Variants of an antibody Fv against a Chloroflexota cupin domain

The Fv covers a surface made mostly of loops on its target, a Cupin 2 conserved barrel domain protein from Chloroflexota. A loop rich in histidine and proline runs through the site, which also takes in short stretches of strand and an acidic piece of helix.

Target sequence: MTEPQQERWFEVAPGIRRRTIAVTGRMQQILVELDQGARLPEHRHPHEQITHLISGRLRFFIEGKVREVKPGDTVALPGNMPHGVEALEASLAIDTFSPPREDMLAQDAAP

Starting Fv: VH: QVQLQQWGAGLLKPSETLSLTCAVYGGSFKGFNWSWIRQPPGKGLEWIGEIQDDGRTNYNPSLKSRVTMSVDTSKNQFSLKVSSVTAADTAVYFCARTDGDFGFAEVWGKGTTVTVSS VL: QSVLTQPPSASGTPGQRVSISCSGSSSNSGLQFVWWYQQLPGTAPKLLIFKDVMRPSGVPDRFSGSKSGTSASLAISGLRSEDEADYYCAAWDRSLDATVFGTGTKVTVL

Predicted complex (target, then binder):
Amino acid sequence: MTEPQQERWFEVAPGIRRRTIAVTGRMQQILVELDQGARLPEHRHPHEQITHLISGRLRFFIEGKVREVKPGDTVALPGNMPHGVEALEASLAIDTFSPPREDMLAQDAAP
Amino acid sequence: QVQLQQWGAGLLKPSETLSLTCAVYGGSFKGFNWSWIRQPPGKGLEWIGEIQDDGRTNYNPSLKSRVTMSVDTSKNQFSLKVSSVTAADTAVYFCARTDGDFGFAEVWGKGTTVTVSS
Amino acid sequence: QSVLTQPPSASGTPGQRVSISCSGSSSNSGLQFVWWYQQLPGTAPKLLIFKDVMRPSGVPDRFSGSKSGTSASLAISGLRSEDEADYYCAAWDRSLDATVFGTGTKVTVL
């Protein structure tokens, strides 16, 4: 078993935190917790992203179009696709990135 | 700790090309954006642009026609060129590591003073 | 070109609280995160606050950021002589696809 031990949560934005749960050579999975009303403004990154909502309710903004996301729904984002999110309820999601987010891995490895 | 070391010619004549290089030490080059910011004497900061480790660029629209950035991943270096300089390009030039999502500069080089004679 | 407007100066005596406003001329300023940089005389800028309110490791908690509507603010509580510097806000301007810096505020400690 190669899972990380003593998993740490990192604040991504006000009311939003993440924790790396798995890493391979080409993929990374994180858990994301969002407080009700928390927002992550429009941004982009070269990493492809798949978001799966476990609980709560999210509103995604993808290239300026709104998409509501319920538990069990999945959002696929190609690299450099502009996107943002708002938590309509306290929410828990899994994000999968390819390639792994080098900035998050460096943060995870820091003492 | 990530550190940035920058260098290049500090004195130019009008119409020459400004050329600066920044080397990255103590951290990963991949997964971040790399930017150049300048500050004319006694004035504020002006974003010039940024480059990803794969060579994708995004330039300040007001400078875009004269600016070229490049990366050399084998040396963990990135470079700035500004063509056709005038006295208005006199400034301290900073390189920086920029967050890949939101564009904020996290780590700054010490700056290189570039003077363009009138 | 878009500009984030700051007061040109602010001052206080040691121990006081100083606040610096940052307001956008761009419609995106209220929708995007705001950063704050400290620039001590003769040095490169240093990240002080990111994502409106977050502090990097090593930045004292007497520095705080806030945002309301289209306006952001940096507060320095317990002002010290070492806080005498220039302070810049910054944000991503979505219409320009570019980072825009504020006009800068010189903080003087009396």

All structures and binding outcomes here are computational predictions, with no measurement behind them. Binder residues carry the prefix VH or VL, and numbering runs sequentially along each chain rather than following an antibody scheme. Each mutant is built on and compared with the running best, initially the starting Fv.

1. VH D101H replaces a CDR-H3 aspartate that rests against target His43 and forms a salt bridge with Arg101, while lying near the like-charged Asp103. Our calculations indicate that the replacement strongly disfavors complex formation, and it is set aside. The mutant cannot be placed reliably on the target, so its contacts are unknown. A likely cause is that histidine, bulkier and mostly neutral, cannot sustain the salt bridge.

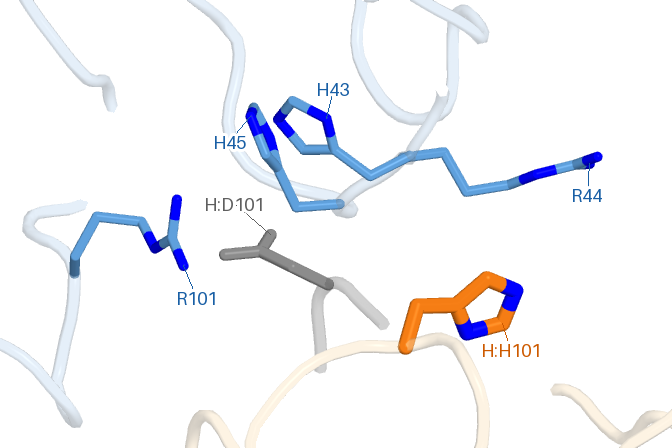
VH D101H laid onto the earlier design's pose, with the old side chain in gray, the new one in orange, and target His43, Arg44, His45 and Arg101 in blue. The close-ups each come from a single predicted structure, whose polar contacts are dashed; some don't hold up in repeat predictions, and the text doesn't count them.

2. VL K51I replaces a CDR-L2 lysine that hydrogen-bonds to the backbone of target Val12. For binding, the replacement is predicted to be harmful, so lysine stays. The isoleucine meets target Ala13, Pro14 and Pro41, and VL Leu31 reaches target Arg39, Phe61 and Gly84, while VL Phe33 leaves target Ala13. The added packing apparently does not repay the loss of the hydrogen bond, which a hydrocarbon side chain cannot donate.

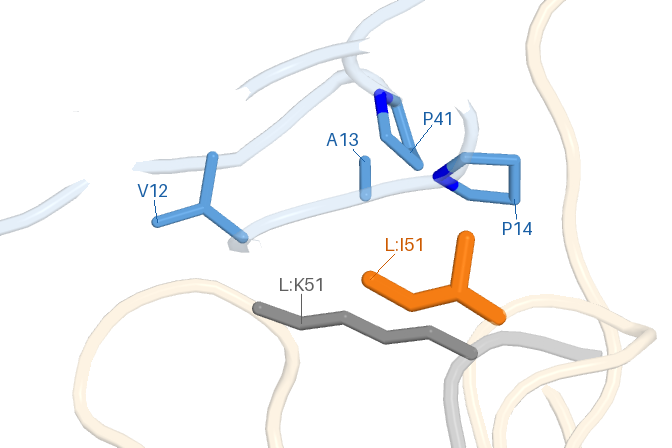
VL K51I with target Val12, Ala13, Pro14 and Pro41.

3. VL Q32D puts a shorter, acidic residue in CDR-L1, where glutamine grazes target Pro41 and Glu42. In terms of predicted binding, it is an improvement over the running best and is carried forward. The aspartate brushes only Pro41, but the VL Leu31 backbone gains a hydrogen bond to target Arg39, and VL Lys51 settles against target Ala13. VH Asp99 is no longer close to target Asp103, and VL Asp97 loses its salt bridge to target Arg44. The benefit probably arises from the balance of these indirect shifts.

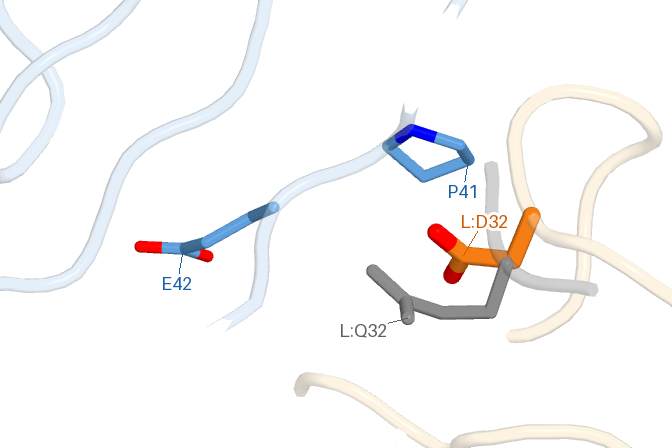
VL Q32D with target Pro41 and Glu42.

4. VL M54Y replaces a CDR-L2 methionine lying along the target strand at Glu11, Val12 and Ala13. In the model, it appears to impair binding severely, and methionine is retained. No dependable bound arrangement emerges. The broad, rigid tyrosine ring may be unable to follow the strand as a slender, flexible methionine does.

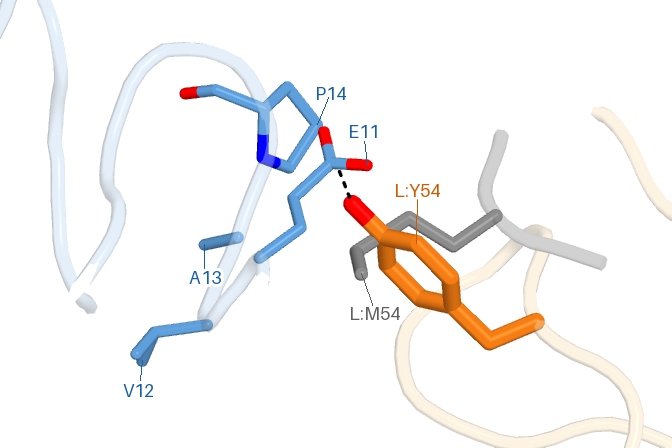
VL M54Y with target Glu11, Val12, Ala13 and Pro14.

5. VL S29I replaces a CDR-L1 serine that has no persistent contact with the target. The mutant's affinity is estimated to be higher than that of the running best, and the replacement joins VL Q32D. Isoleucine makes no lasting contact either, and the only other change returns VH Asp99 to the vicinity of the like-charged target Asp103. The contacts do not explain the gain.

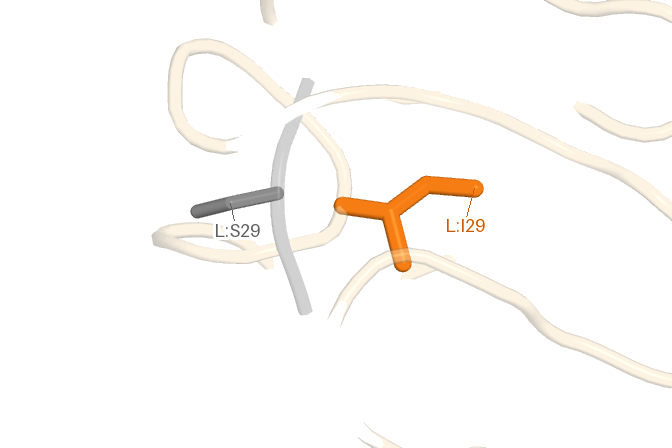
VL S29I, with no target residue close enough to be drawn.

6. VH F102S exchanges a CDR-H3 phenylalanine, nestled against target Leu40, Pro41 and His43, for serine. Our calculations indicate that this greatly disfavors complex formation, so phenylalanine stays. The model gives the mutant no trustworthy position on the target. A small polar side chain presumably leaves uncovered the leucine and the two rings that phenylalanine shields from water.

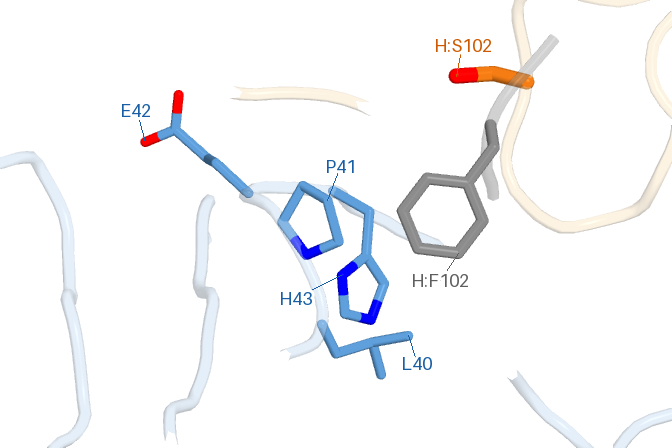
VH F102S laid onto the earlier design's pose, with target Leu40, Pro41, Glu42 and His43.

7. VL V53F enlarges a CDR-L2 valine that sits against target Pro14. For binding, the replacement is computed to be harmful, and it is not kept. Phenylalanine touches the same proline and finds no further partner. Aromatic rings often pair well with proline, so the contacts give no clear cause, although the extra bulk may fit poorly here.

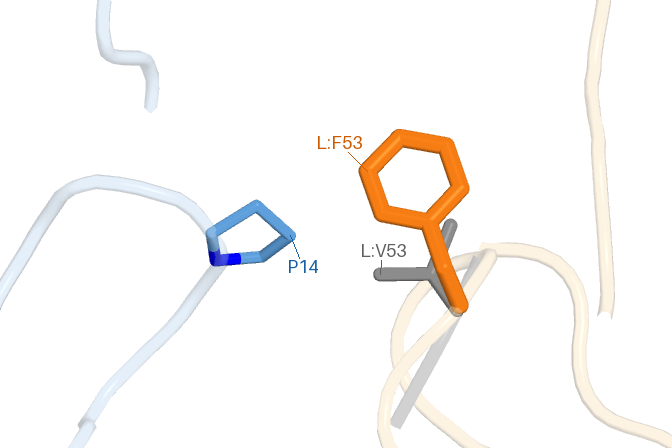
VL V53F with target Pro14.

8. VH G31M adds a side chain to a CDR-H1 glycine that only skims target Glu102 and Asp103. In terms of modelled binding, it is a step backward from the running best, and glycine remains. Methionine reaches target His47 and Pro99, and VH Ser28 gains a hydrogen bond to target Glu102. These additions do not account for the decline. One possibility is that giving up glycine's backbone freedom costs more than they return.

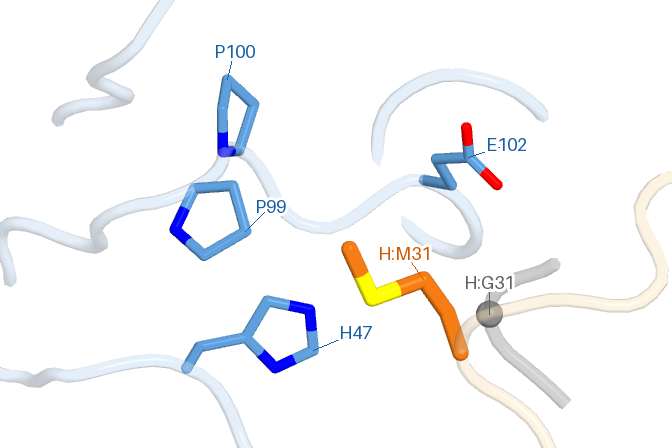
VH G31M with target His47, Pro99, Pro100 and Glu102.

9. VL F33M replaces a CDR-L1 phenylalanine that lies against target Ala13, Pro14, Leu40 and Pro41. It appears to impair predicted binding sharply and is dropped. The resulting complex is too uncertain for contacts to be assigned. Since methionine is also hydrophobic, the flat shape of the ring is probably what suits this nonpolar patch between two target segments.

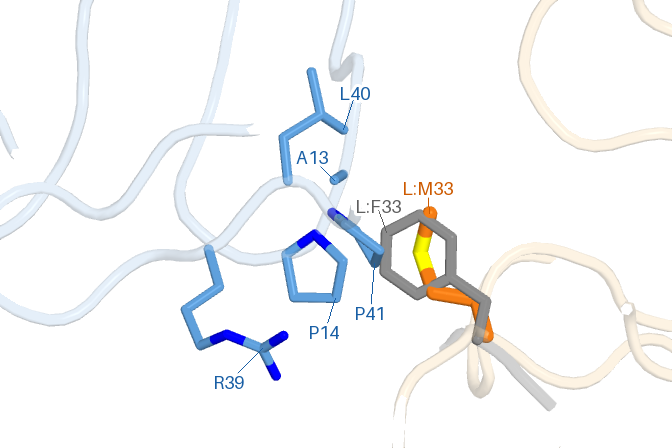
VL F33M with target Ala13, Pro14, Arg39, Leu40 and Pro41.

10. VH R56Q removes the charge of a CDR-H2 arginine that, in the running best, makes only glancing contact with target Asn80. The mutant's affinity is estimated to be close to that of the running best, which keeps its arginine. Glutamine touches Asn80 just as lightly, suggesting that this peripheral contact depends little on a positive charge.

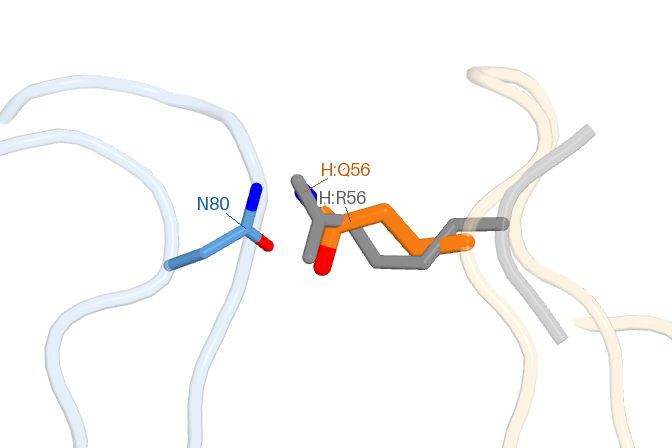
VH R56Q with target Asn80.

11. VH D101T places threonine where the CDR-H3 aspartate contacts target His43 and pairs with Arg101, close to Asp103. Our calculations indicate that it heavily disfavors complex formation, and aspartate is retained. As with histidine, no reliable binding mode is found. Threonine is near aspartate in size, so the two mutants together point to loss of the carboxylate, whose salt bridge seems to outweigh any repulsion from target Asp103.

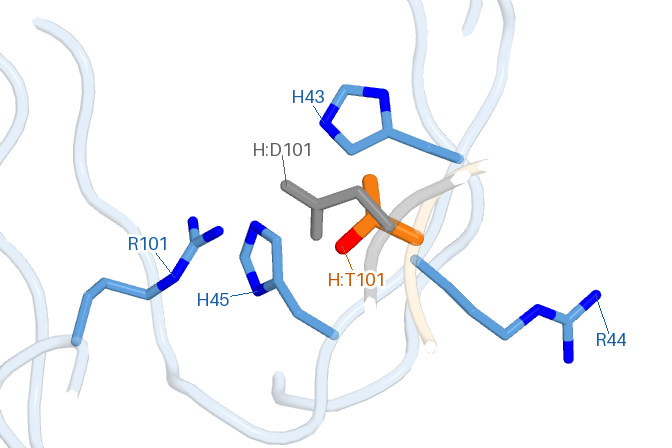
VH D101T with target His43, Arg44, His45 and Arg101.

12. VH G100V introduces a branched side chain at a CDR-H3 glycine in marginal contact with target Arg44. For binding, the replacement is expected to be beneficial, and it is carried forward with VL Q32D and VL S29I. Valine fits against target Asp103, and VH Phe32 gains contact with target Glu102. It may fill space beside the target helix while stiffening the loop that presents VH Asp101 and VH Phe102.

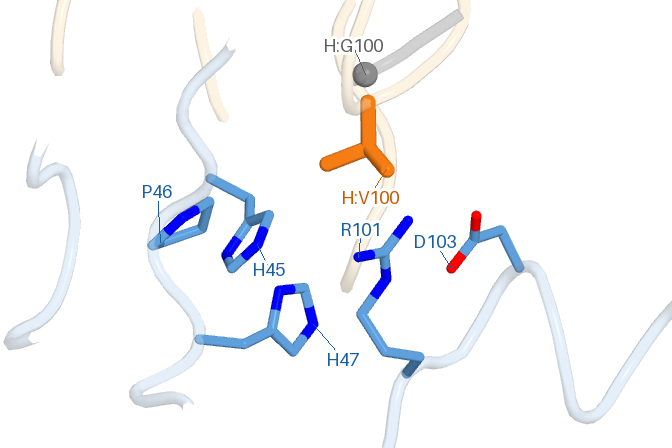
VH G100V with target His45, Pro46, His47, Arg101 and Asp103.

13. VH F32P replaces the CDR-H1 phenylalanine that lies across target Glu102 and Asp103. In terms of computed binding, it is neither a gain nor a loss, and the running best is unchanged. Proline keeps no regular contact with the target. The ring's contacts therefore seem to be worth little, as is plausible for a nonpolar group resting on two acidic residues.

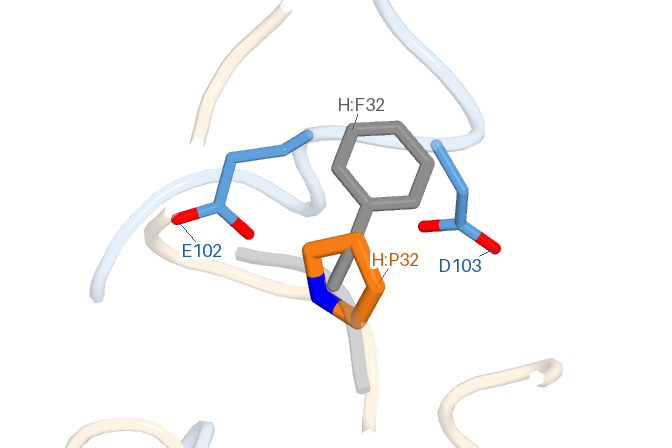
VH F32P with target Glu102 and Asp103.

14. VH V100N swaps the CDR-H3 valine resting on target Asp103 for a polar residue of similar size. In the model, it appears to impair binding, so valine stays. Asparagine keeps that contact and adds a hydrogen bond to Asp103, while VL Phe33 picks up target Pro14. The new bond may not offset the cost of stripping water from the amide, and asparagine would also restrain the backbone less than valine.

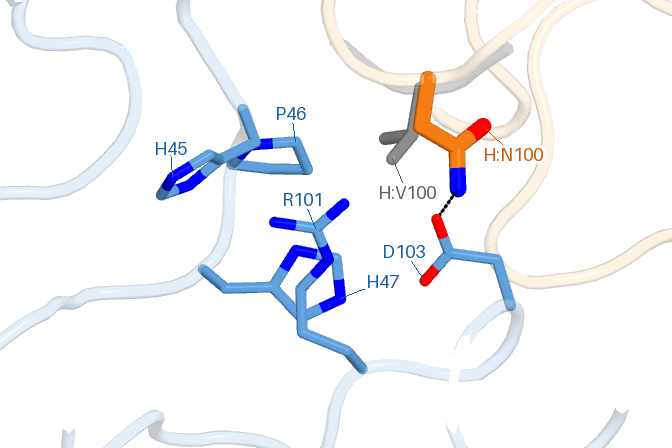
VH V100N with target His45, Pro46, His47, Arg101 and Asp103.

15. VH G31R puts arginine at the CDR-H1 glycine, which now lightly touches target His47 and Glu102. The mutant's affinity is estimated to be about that of the running best, and it is not adopted. Arginine contacts target Pro46, His47, Pro99 and Glu102, forming a salt bridge with the last. That charge pair, unavailable to methionine, may just cancel the cost of replacing glycine.

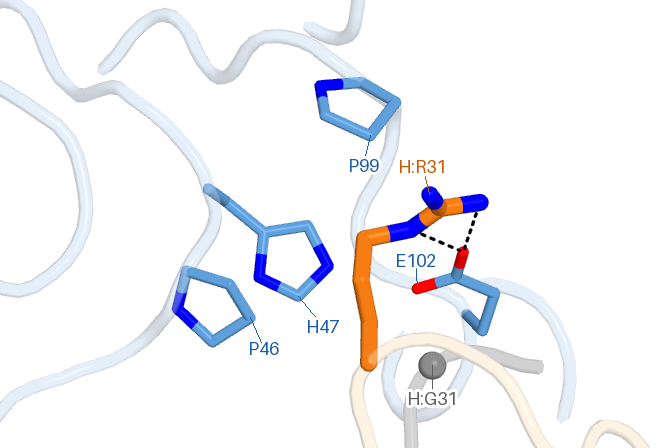
VH G31R with target Pro46, His47, Pro99 and Glu102.

The best design of the series is mutant 12, which combines VL Q32D, VL S29I and VH G100V. Its predicted binding is far better than that of the starting Fv, and its interface is modelled with confidence.

Final Fv: VH: QVQLQQWGAGLLKPSETLSLTCAVYGGSFKGFNWSWIRQPPGKGLEWIGEIQDDGRTNYNPSLKSRVTMSVDTSKNQFSLKVSSVTAADTAVYFCARTDVDFGFAEVWGKGTTVTVSS VL: QSVLTQPPSASGTPGQRVSISCSGSSSNIGLDFVWWYQQLPGTAPKLLIFKDVMRPSGVPDRFSGSKSGTSASLAISGLRSEDEADYYCAAWDRSLDATVFGTGTKVTVL

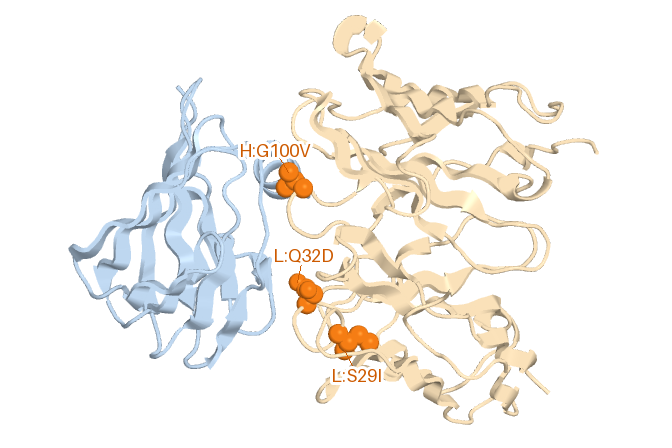
The whole final complex, with the target in pale blue, the Fv in pale orange and the side chains that differ from the start as orange spheres.

The predictions favor a binder anchored at four positions. VH 101 needs a carboxylate facing target Arg101, and VH 102 an aromatic ring against target Leu40, Pro41 and His43. VL 33 needs a second ring beside target Leu40 and Pro41, and VL 54 a flexible nonpolar chain along the target strand from Glu11 to Ala13. In support, they favor a hydrogen-bond donor at VL 51 for the backbone of target Val12, and compact valines at VL 53 and VH 100 against target Pro14 and Asp103, respectively. Aspartate at VL 32 and isoleucine at VL 29 are also preferred, apparently for indirect reasons.

The same predictions argue against removing the anchoring charge or rings, putting aromatic bulk at VL 53 or VL 54, or using asparagine at VH 100. VH 32 and VH 56 tolerate the replacements tried, while neither long side chain improves on glycine at VH 31. On this surface, added contacts alone are a poor guide to better predicted binding.